The target is a DUF5071 domain-containing protein from Bacillales.

Target sequence: MDHLREYLPKDKHDFESVAVLKGLEREKITELIPNLLEWLRDMNWPIAAEIARLLLRYPEEVIPHLWMVLRSGDEIWKYWCLEYLVGELPRIHFLVFKEELERIANQPTRGEELEEVHSAARRVLEFFGTN

Starting nanobody, numbered sequentially rather than by an antibody scheme: EVQLLESGGGLVQPGGSLRLSCAASGRSISNFSLAWFRQAPGKERELVSEITKGESIAYADSVKGRFTISRDNSKNTLYLQMNSLKPEDTAVYYCNALERTPSGNAEYWGQGTLVTVSS

All structures and binding effects here are model predictions, and experiments might show otherwise.

The first candidate carries A58G/L98R/S103G. In the starting nanobody, which is the initial reference, Ala58 of CDR2 rests on target Pro90 and Ile92. In CDR3, Leu98 lies against target Arg91 and Phe127, and Ser103 has no steady partner. The candidate is predicted to bind more tightly and becomes the reference. Arg98 keeps the Phe127 contact and hydrogen-bonds to its backbone, while binder Arg100 gains a salt bridge to target Glu88. These gains may outweigh the lost links from binder Glu50 and Asn96 to the Arg91 side chain.

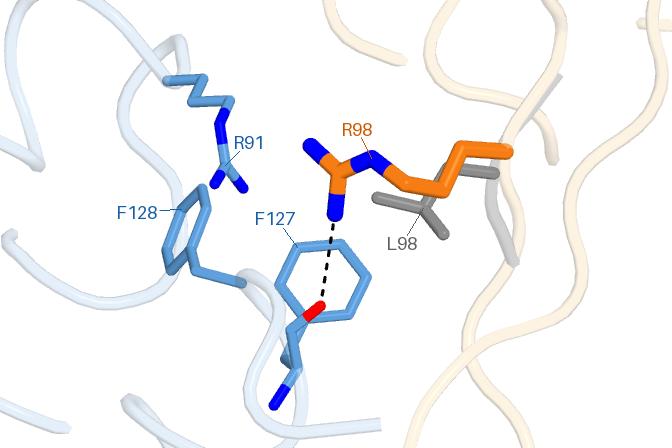
L98R beside target Arg91, Phe127 and Phe128, with the old side chain gray, the new one orange and target residues blue. The close-ups each come from a single predicted structure, whose polar contacts are dashed; the text counts only contacts that most of the models share.

I57A/G58S/Y59W alters a stretch of CDR2 that only brushes the target around Pro90 and Ile92. This candidate is expected to be a weaker binder and is set aside. Neither Ala57 nor Trp59 finds a partner, and the nanobody shifts. It gains hydrogen bonds to target Arg53 but loses framework contacts, Leu47 with target Ile92 and Lys64 with target Glu60, apparently a poor exchange.

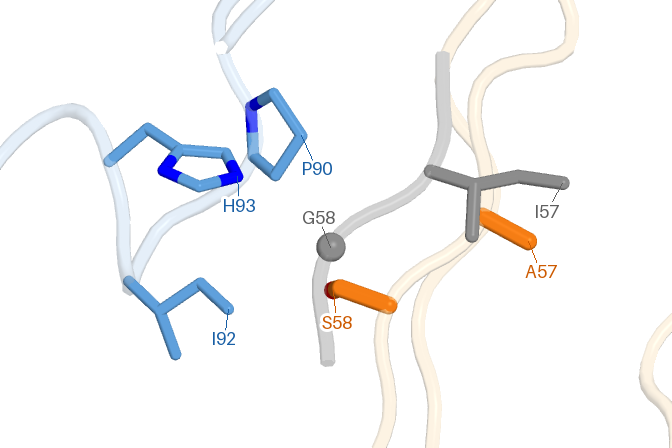
G58S and I57A near target Pro90, Ile92 and His93.

In K53R/E99R, the residues replaced are Lys53 of CDR2, which has no steady contact, and Glu99 of CDR3, which grazes target Phe127. Binding is predicted to weaken, so the reference stands. Binder Arg53 forms a salt bridge with target Glu88, but binder Arg100 loses its own. The arginines may be competing for one carboxylate.

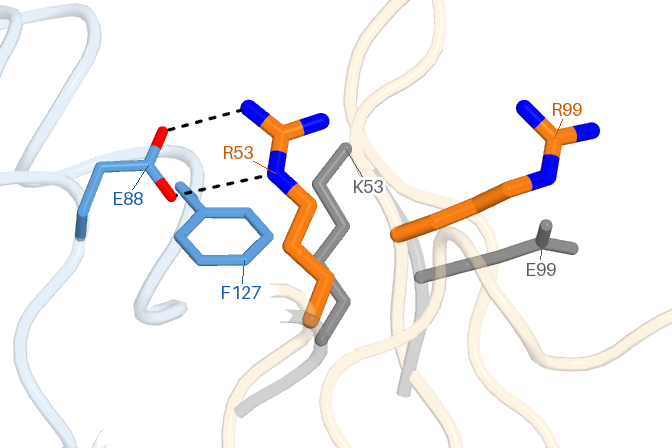
K53R and E99R with target Glu88 and Phe127.

R100Y/G104R replaces the CDR3 arginine that pairs with target Glu88, hydrogen-bonds to the Gly87 backbone and leans on Phe127, along with a glycine that skims target Glu126 and Phe127. The candidate is predicted to bind much more weakly. Tyr100 retains only the Phe127 contact, and Arg104 engages nothing. A ring can evidently supply arginine's packing here, but not its polar links.

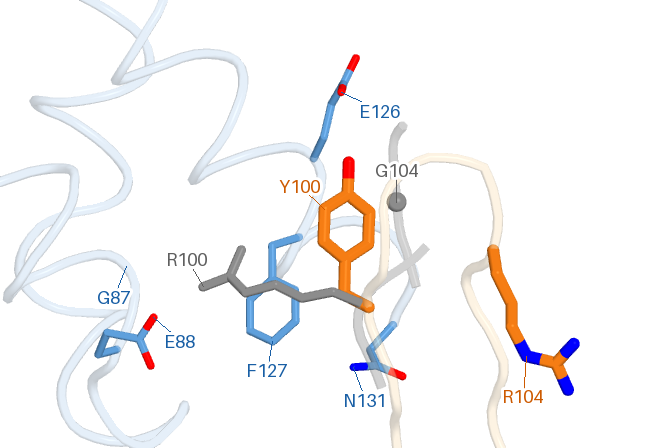
R100Y and G104R among target Gly87, Glu88, Glu126, Phe127 and Asn131.

G54L/G58A adds side chains to two CDR2 glycines, the first without a steady partner and the second barely reaching target Pro90, Ile92 and His93. The result is expected to be a stronger binder and takes over as the reference. Leu54 settles against target Leu56 and Glu88, and the restored Ala58 rests on Pro90. Burying more nonpolar surface probably compensates for the loss of the salt bridge from binder Arg100 to Glu88.

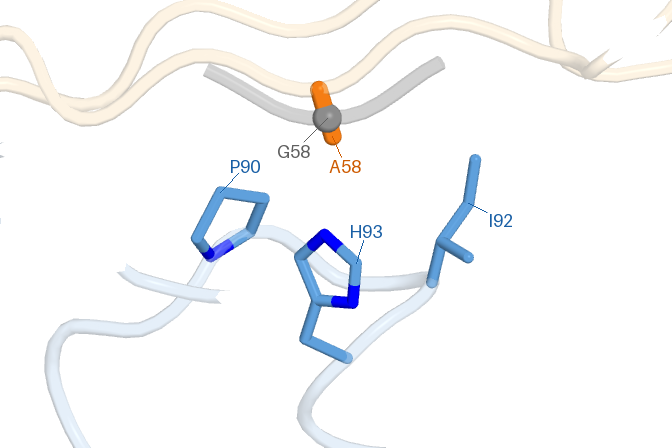
G58A next to target Pro90, Ile92 and His93.

The next candidate is S56I/E99F/R100S. Binder Ser56 sits against target Leu56 and Pro90 and hydrogen-bonds to the Leu56 backbone, Glu99 is peripheral, and Arg100 still holds target Gly87 and Phe127. A far weaker binder is expected. Ile56 extends to target Pro59, but the hydrogen bonds from positions 56 and 100 disappear, and binder Leu54 comes off target Leu56. Extra hydrophobic bulk seems a poor substitute for well-placed donors.

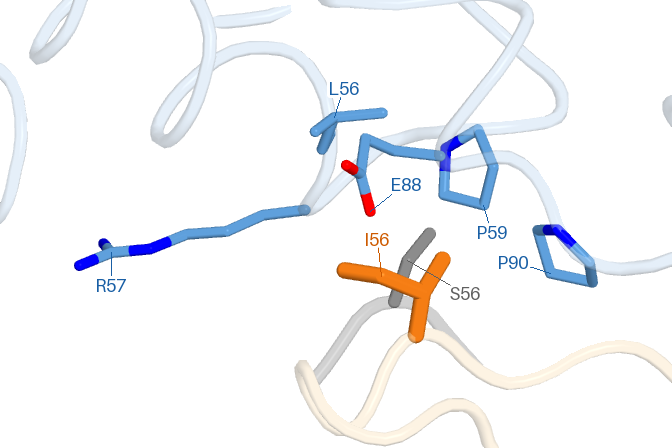
S56I amid target Leu56, Arg57, Pro59, Glu88 and Pro90.

S56M/R98T changes the same serine together with Arg98, which grips the ring and backbone of target Phe127 despite lying near the like-charged Arg91. Predicted binding falls sharply, and no reliable bound arrangement emerges. Removing backbone hydrogen bonds from CDR2 and CDR3 at once is a plausible cause.

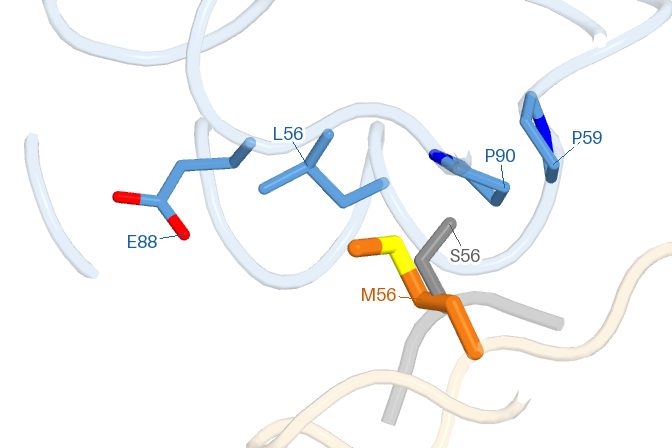
S56M with target Leu56, Pro59, Glu88 and Pro90.

With R98W/R100Y, aromatic rings replace the arginines that flank target Phe127 and bond to the backbone there and at Gly87. This candidate is predicted to bind far more weakly. Trp98 does reach target Phe128 and Thr130, and Tyr100 hydrogen-bonds to target Glu126. However, both original backbone bonds vanish and binder Asn105 no longer rests on Phe127, so the new contacts apparently matter less than the old.

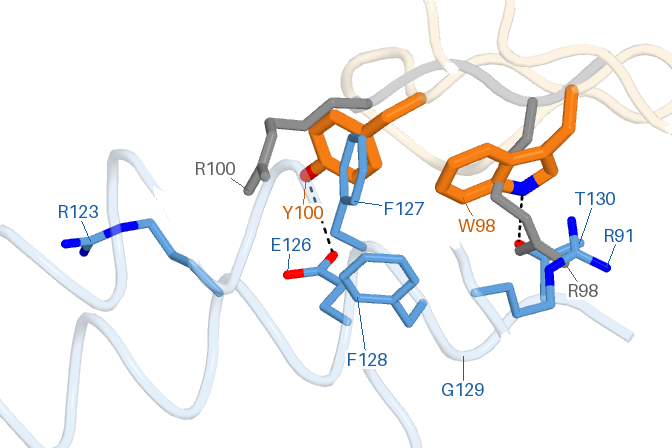
R98W and R100Y with target Arg91, Arg123 and Glu126 through Thr130.

K53L/I57E/E99K involves only light contacts: binder Lys53 with target Glu88, Ile57 with target Pro59 and Pro90, and Glu99 with target Phe127. The candidate is expected to be a much weaker binder, and its placement on the target is uncertain. So little is directly lost that the contacts do not explain the result.

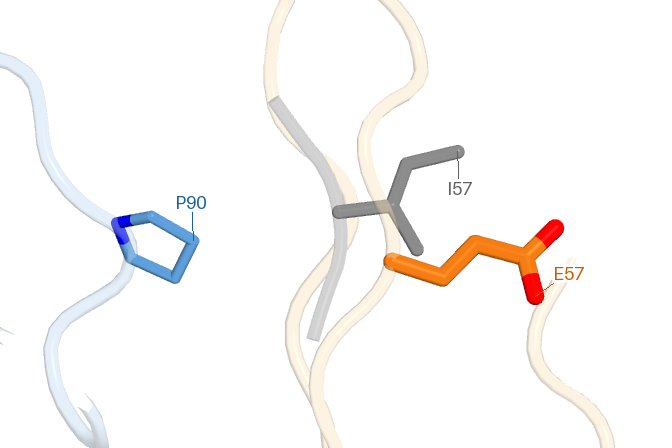
I57E near target Pro90.

R98L/G103S/N105K returns two CDR3 positions to their starting residues, giving up the bond from Arg98 to the target Phe127 backbone. It also replaces Asn105, which hydrogen-bonds to the backbone of target Glu126, Phe127 and Gly129. Predicted binding is essentially unchanged, and the reference is kept. Of those backbone bonds, Lys105 preserves only the one to Gly129. With leucine at 98, however, binder Glu50 and Asn96 recover their links to target Arg91, and the gains and losses appear to cancel.

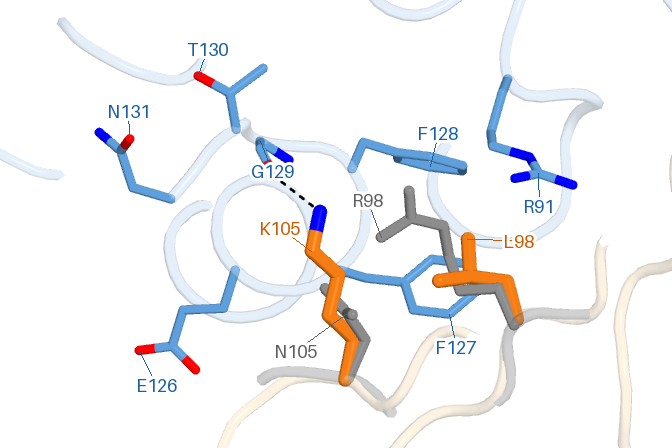
N105K and R98L with target Arg91 and Glu126 through Asn131.

In L54I/R100Y/G103L, the outgoing residues are the leucine on target Leu56 and Glu88, the arginine on target Gly87 and Phe127, and a glycine grazing target Glu126. A much weaker binder is expected. Ile54 keeps the same partners, and Leu103 finds none. Tyr100 adds contact with target Phe128 but lacks the Gly87 hydrogen bond, the most visible loss and a likely contributor.

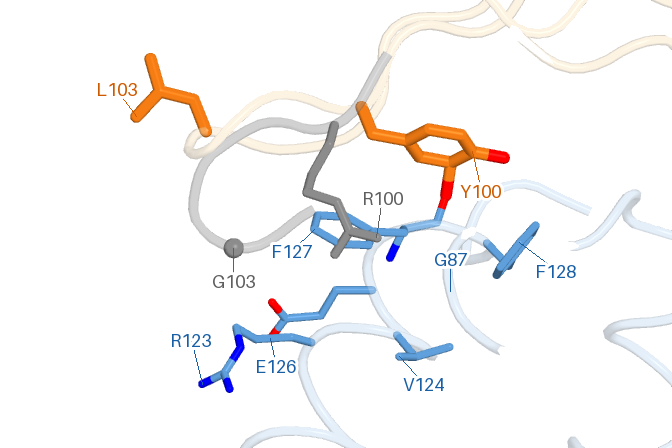
R100Y and G103L with target Gly87, Arg123, Val124 and Glu126 through Phe128.

E50I/L54M/R100Y revisits positions 54 and 100 and also removes Glu50 of CDR2, which touches target Pro90 and hydrogen-bonds to the Arg91 backbone. The candidate is predicted to bind more weakly. It docks differently, with Ile50 on target Phe127, Tyr100 on target Arg123, and Met54 among target Arg53, Leu56, Tyr84 and Glu88. The discarded polar contacts may have helped fix the original orientation.

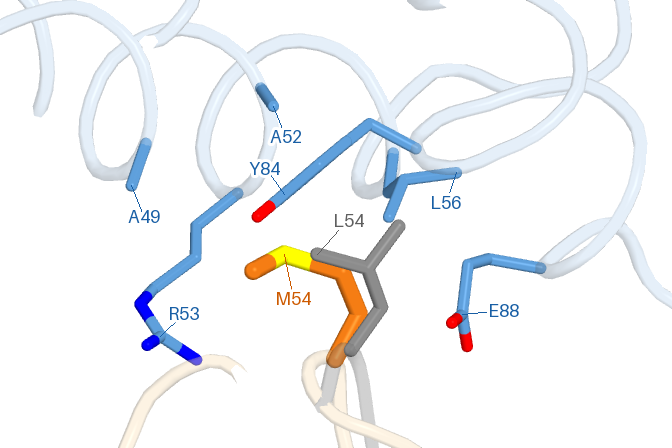
L54M with target Arg53, Leu56, Tyr84 and Glu88, the old binder being laid onto the new pose.

E50S/S56I/R98V replaces binder residues that hydrogen-bond to the target backbone at Arg91, Leu56 and Phe127, respectively. Much weaker binding is predicted, with no dependable docking geometry. Presumably too many anchors are removed together, though their individual shares cannot be separated.

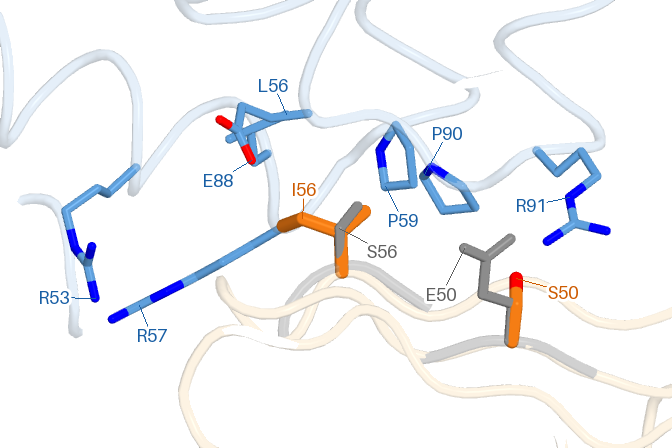
S56I and E50S near target Leu56, Pro59, Pro90 and Arg91, with the variant laid onto the earlier design's pose.

S33E/G103R puts charges in place of Ser33 in CDR1, which just reaches target Phe127, and Gly103, at the edge of target Glu126. This one is expected to be a far weaker binder. Glu33 contacts Phe127 but brings its carboxylate close to that of target Glu88, which probably repels it. Arg103 makes no lasting contact to offset this.

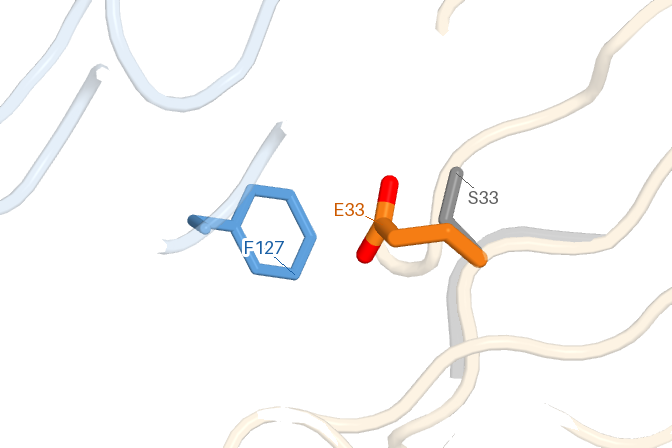
S33E beside target Phe127.

K53R/E99R/P102E combines an earlier pair of mutations with a change at Pro102 of CDR3, which has no steady partner. Binder Lys53 and Glu99 only brush target Glu88 and Phe127. The candidate is predicted to bind more tightly and is adopted as the reference. Binder Arg53 again forms a salt bridge with Glu88, and this time Arg100 has none to lose. Binder Asn96 and Glu107 also engage target Arg91. Glu102 makes no steady contact, so the contrast with the earlier attempt could reflect an indirect effect on the loop, the changed CDR2 background, or both.

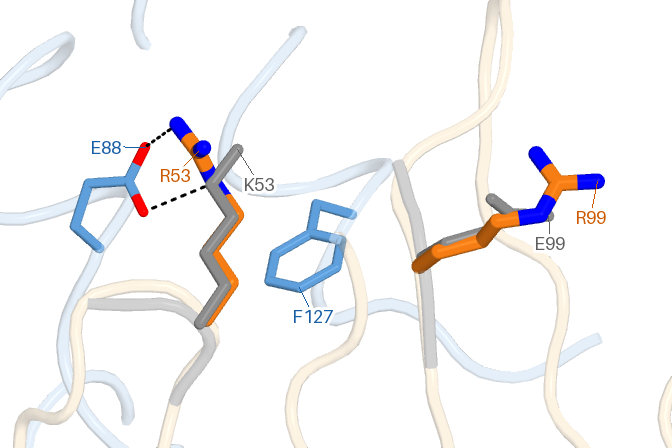
K53R and E99R shown with target Glu88 and Phe127.

R99K/G104A makes conservative changes to CDR3 residues that merely skim target Phe127 and, for Gly104, Glu126. A weaker binder is expected. Lys99 stays peripheral and Ala104 has no steady partner, yet the links from binder Asn96 and Glu107 to target Arg91 break. These positions may therefore act through the shape of the loop.

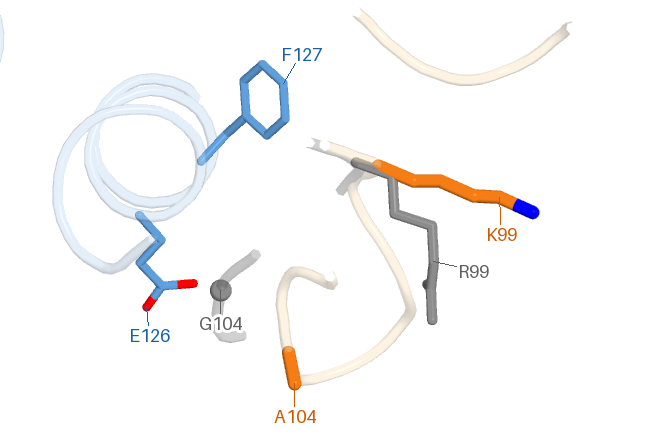
R99K and G104A near target Glu126 and Phe127.

T52V/I57S/R100A changes binder Thr52, which lies on target Pro90, the lightly engaged Ile57, and Arg100 with its hold on target Gly87 and Phe127. The candidate is predicted to bind much more weakly and cannot be placed with confidence. Alanine is too short to stand in for Arg100 and has no side-chain donor, which may account for part of the drop.

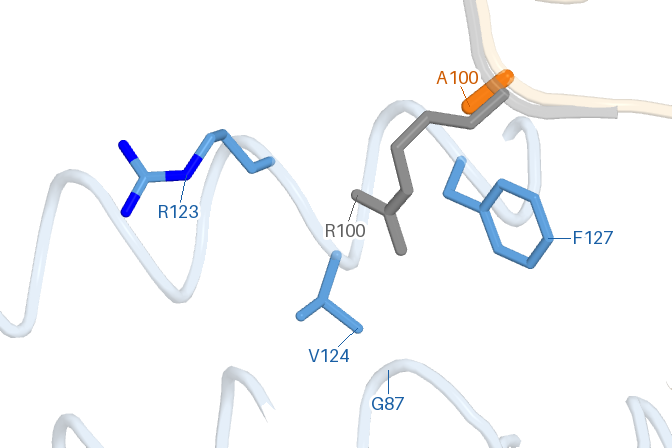
R100A with target Gly87, Arg123, Val124 and Phe127.

T52R/G104Y/N105L replaces the threonine on target Pro90, the glycine beside target Glu126 and Phe127, and the asparagine bonded to their backbone and to target Gly129 and Asn131. It is expected to be a far weaker binder. The nanobody reorients, with Arg52 bonding to the target Gly87 backbone, Leu105 lying on target Glu116, and Tyr104 unengaged. Leucine cannot make asparagine's side-chain hydrogen bonds, and the bulkier residues at 52 and 104 may not suit the original fit.

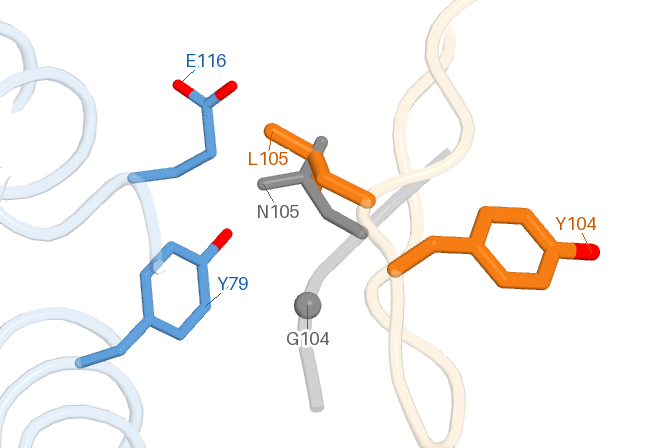
N105L and G104Y with target Tyr79 and Glu116, the old binder being laid onto the new pose.

The best design is thus the last reference, which differs from the start by K53R/G54L/L98R/E99R/P102E/S103G. It is predicted to bind far more tightly than the starting nanobody, through a confidently modelled interface.

Final sequence: EVQLLESGGGLVQPGGSLRLSCAASGRSISNFSLAWFRQAPGKERELVSEITRLESIAYADSVKGRFTISRDNSKNTLYLQMNSLKPEDTAVYYCNARRRTEGGNAEYWGQGTLVTVSS

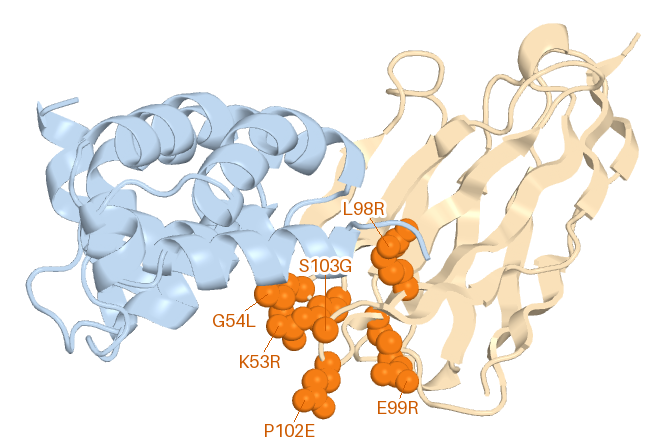
The final complex, with the target pale blue, the binder pale orange and the side chains that differ from the start as orange spheres.

The predictions favor a binder that covers the target's nonpolar patches while hydrogen-bonding to the backbone beside them. At target Leu56 and Pro90, this means a hydrophobic leucine at binder position 54 and compact neighbors: Thr52, Ala58 and the hydrogen-bonding Ser56. Around target Phe127, it means side chains that both pack and donate hydrogen bonds, namely Arg98, Arg100 and Asn105. Arg100, which also reaches the target Gly87 backbone, has the most consistent support: every candidate lacking it is predicted to bind more weakly, although it is never mutated alone. Positions 98 and 105 allow some exchange, since leucine and lysine there, together with Ser103, leave predicted binding about level.

Complementary charges complete the modelled interface. Binder Arg53 meets target Glu88, and binder Lys64 meets target Glu60. Target Arg91 is held by binder Glu50, Asn96 and Glu107, with framework Phe37 alongside. The predictions argue against placing an acid near Glu88, trading backbone hydrogen bonds for hydrophobic bulk at binder positions 56 and 100, and putting large side chains at 103 and 104. Even residues that scarcely touch the target, such as binder Ile57 and Gly104, call for care, because they may position the ones that do.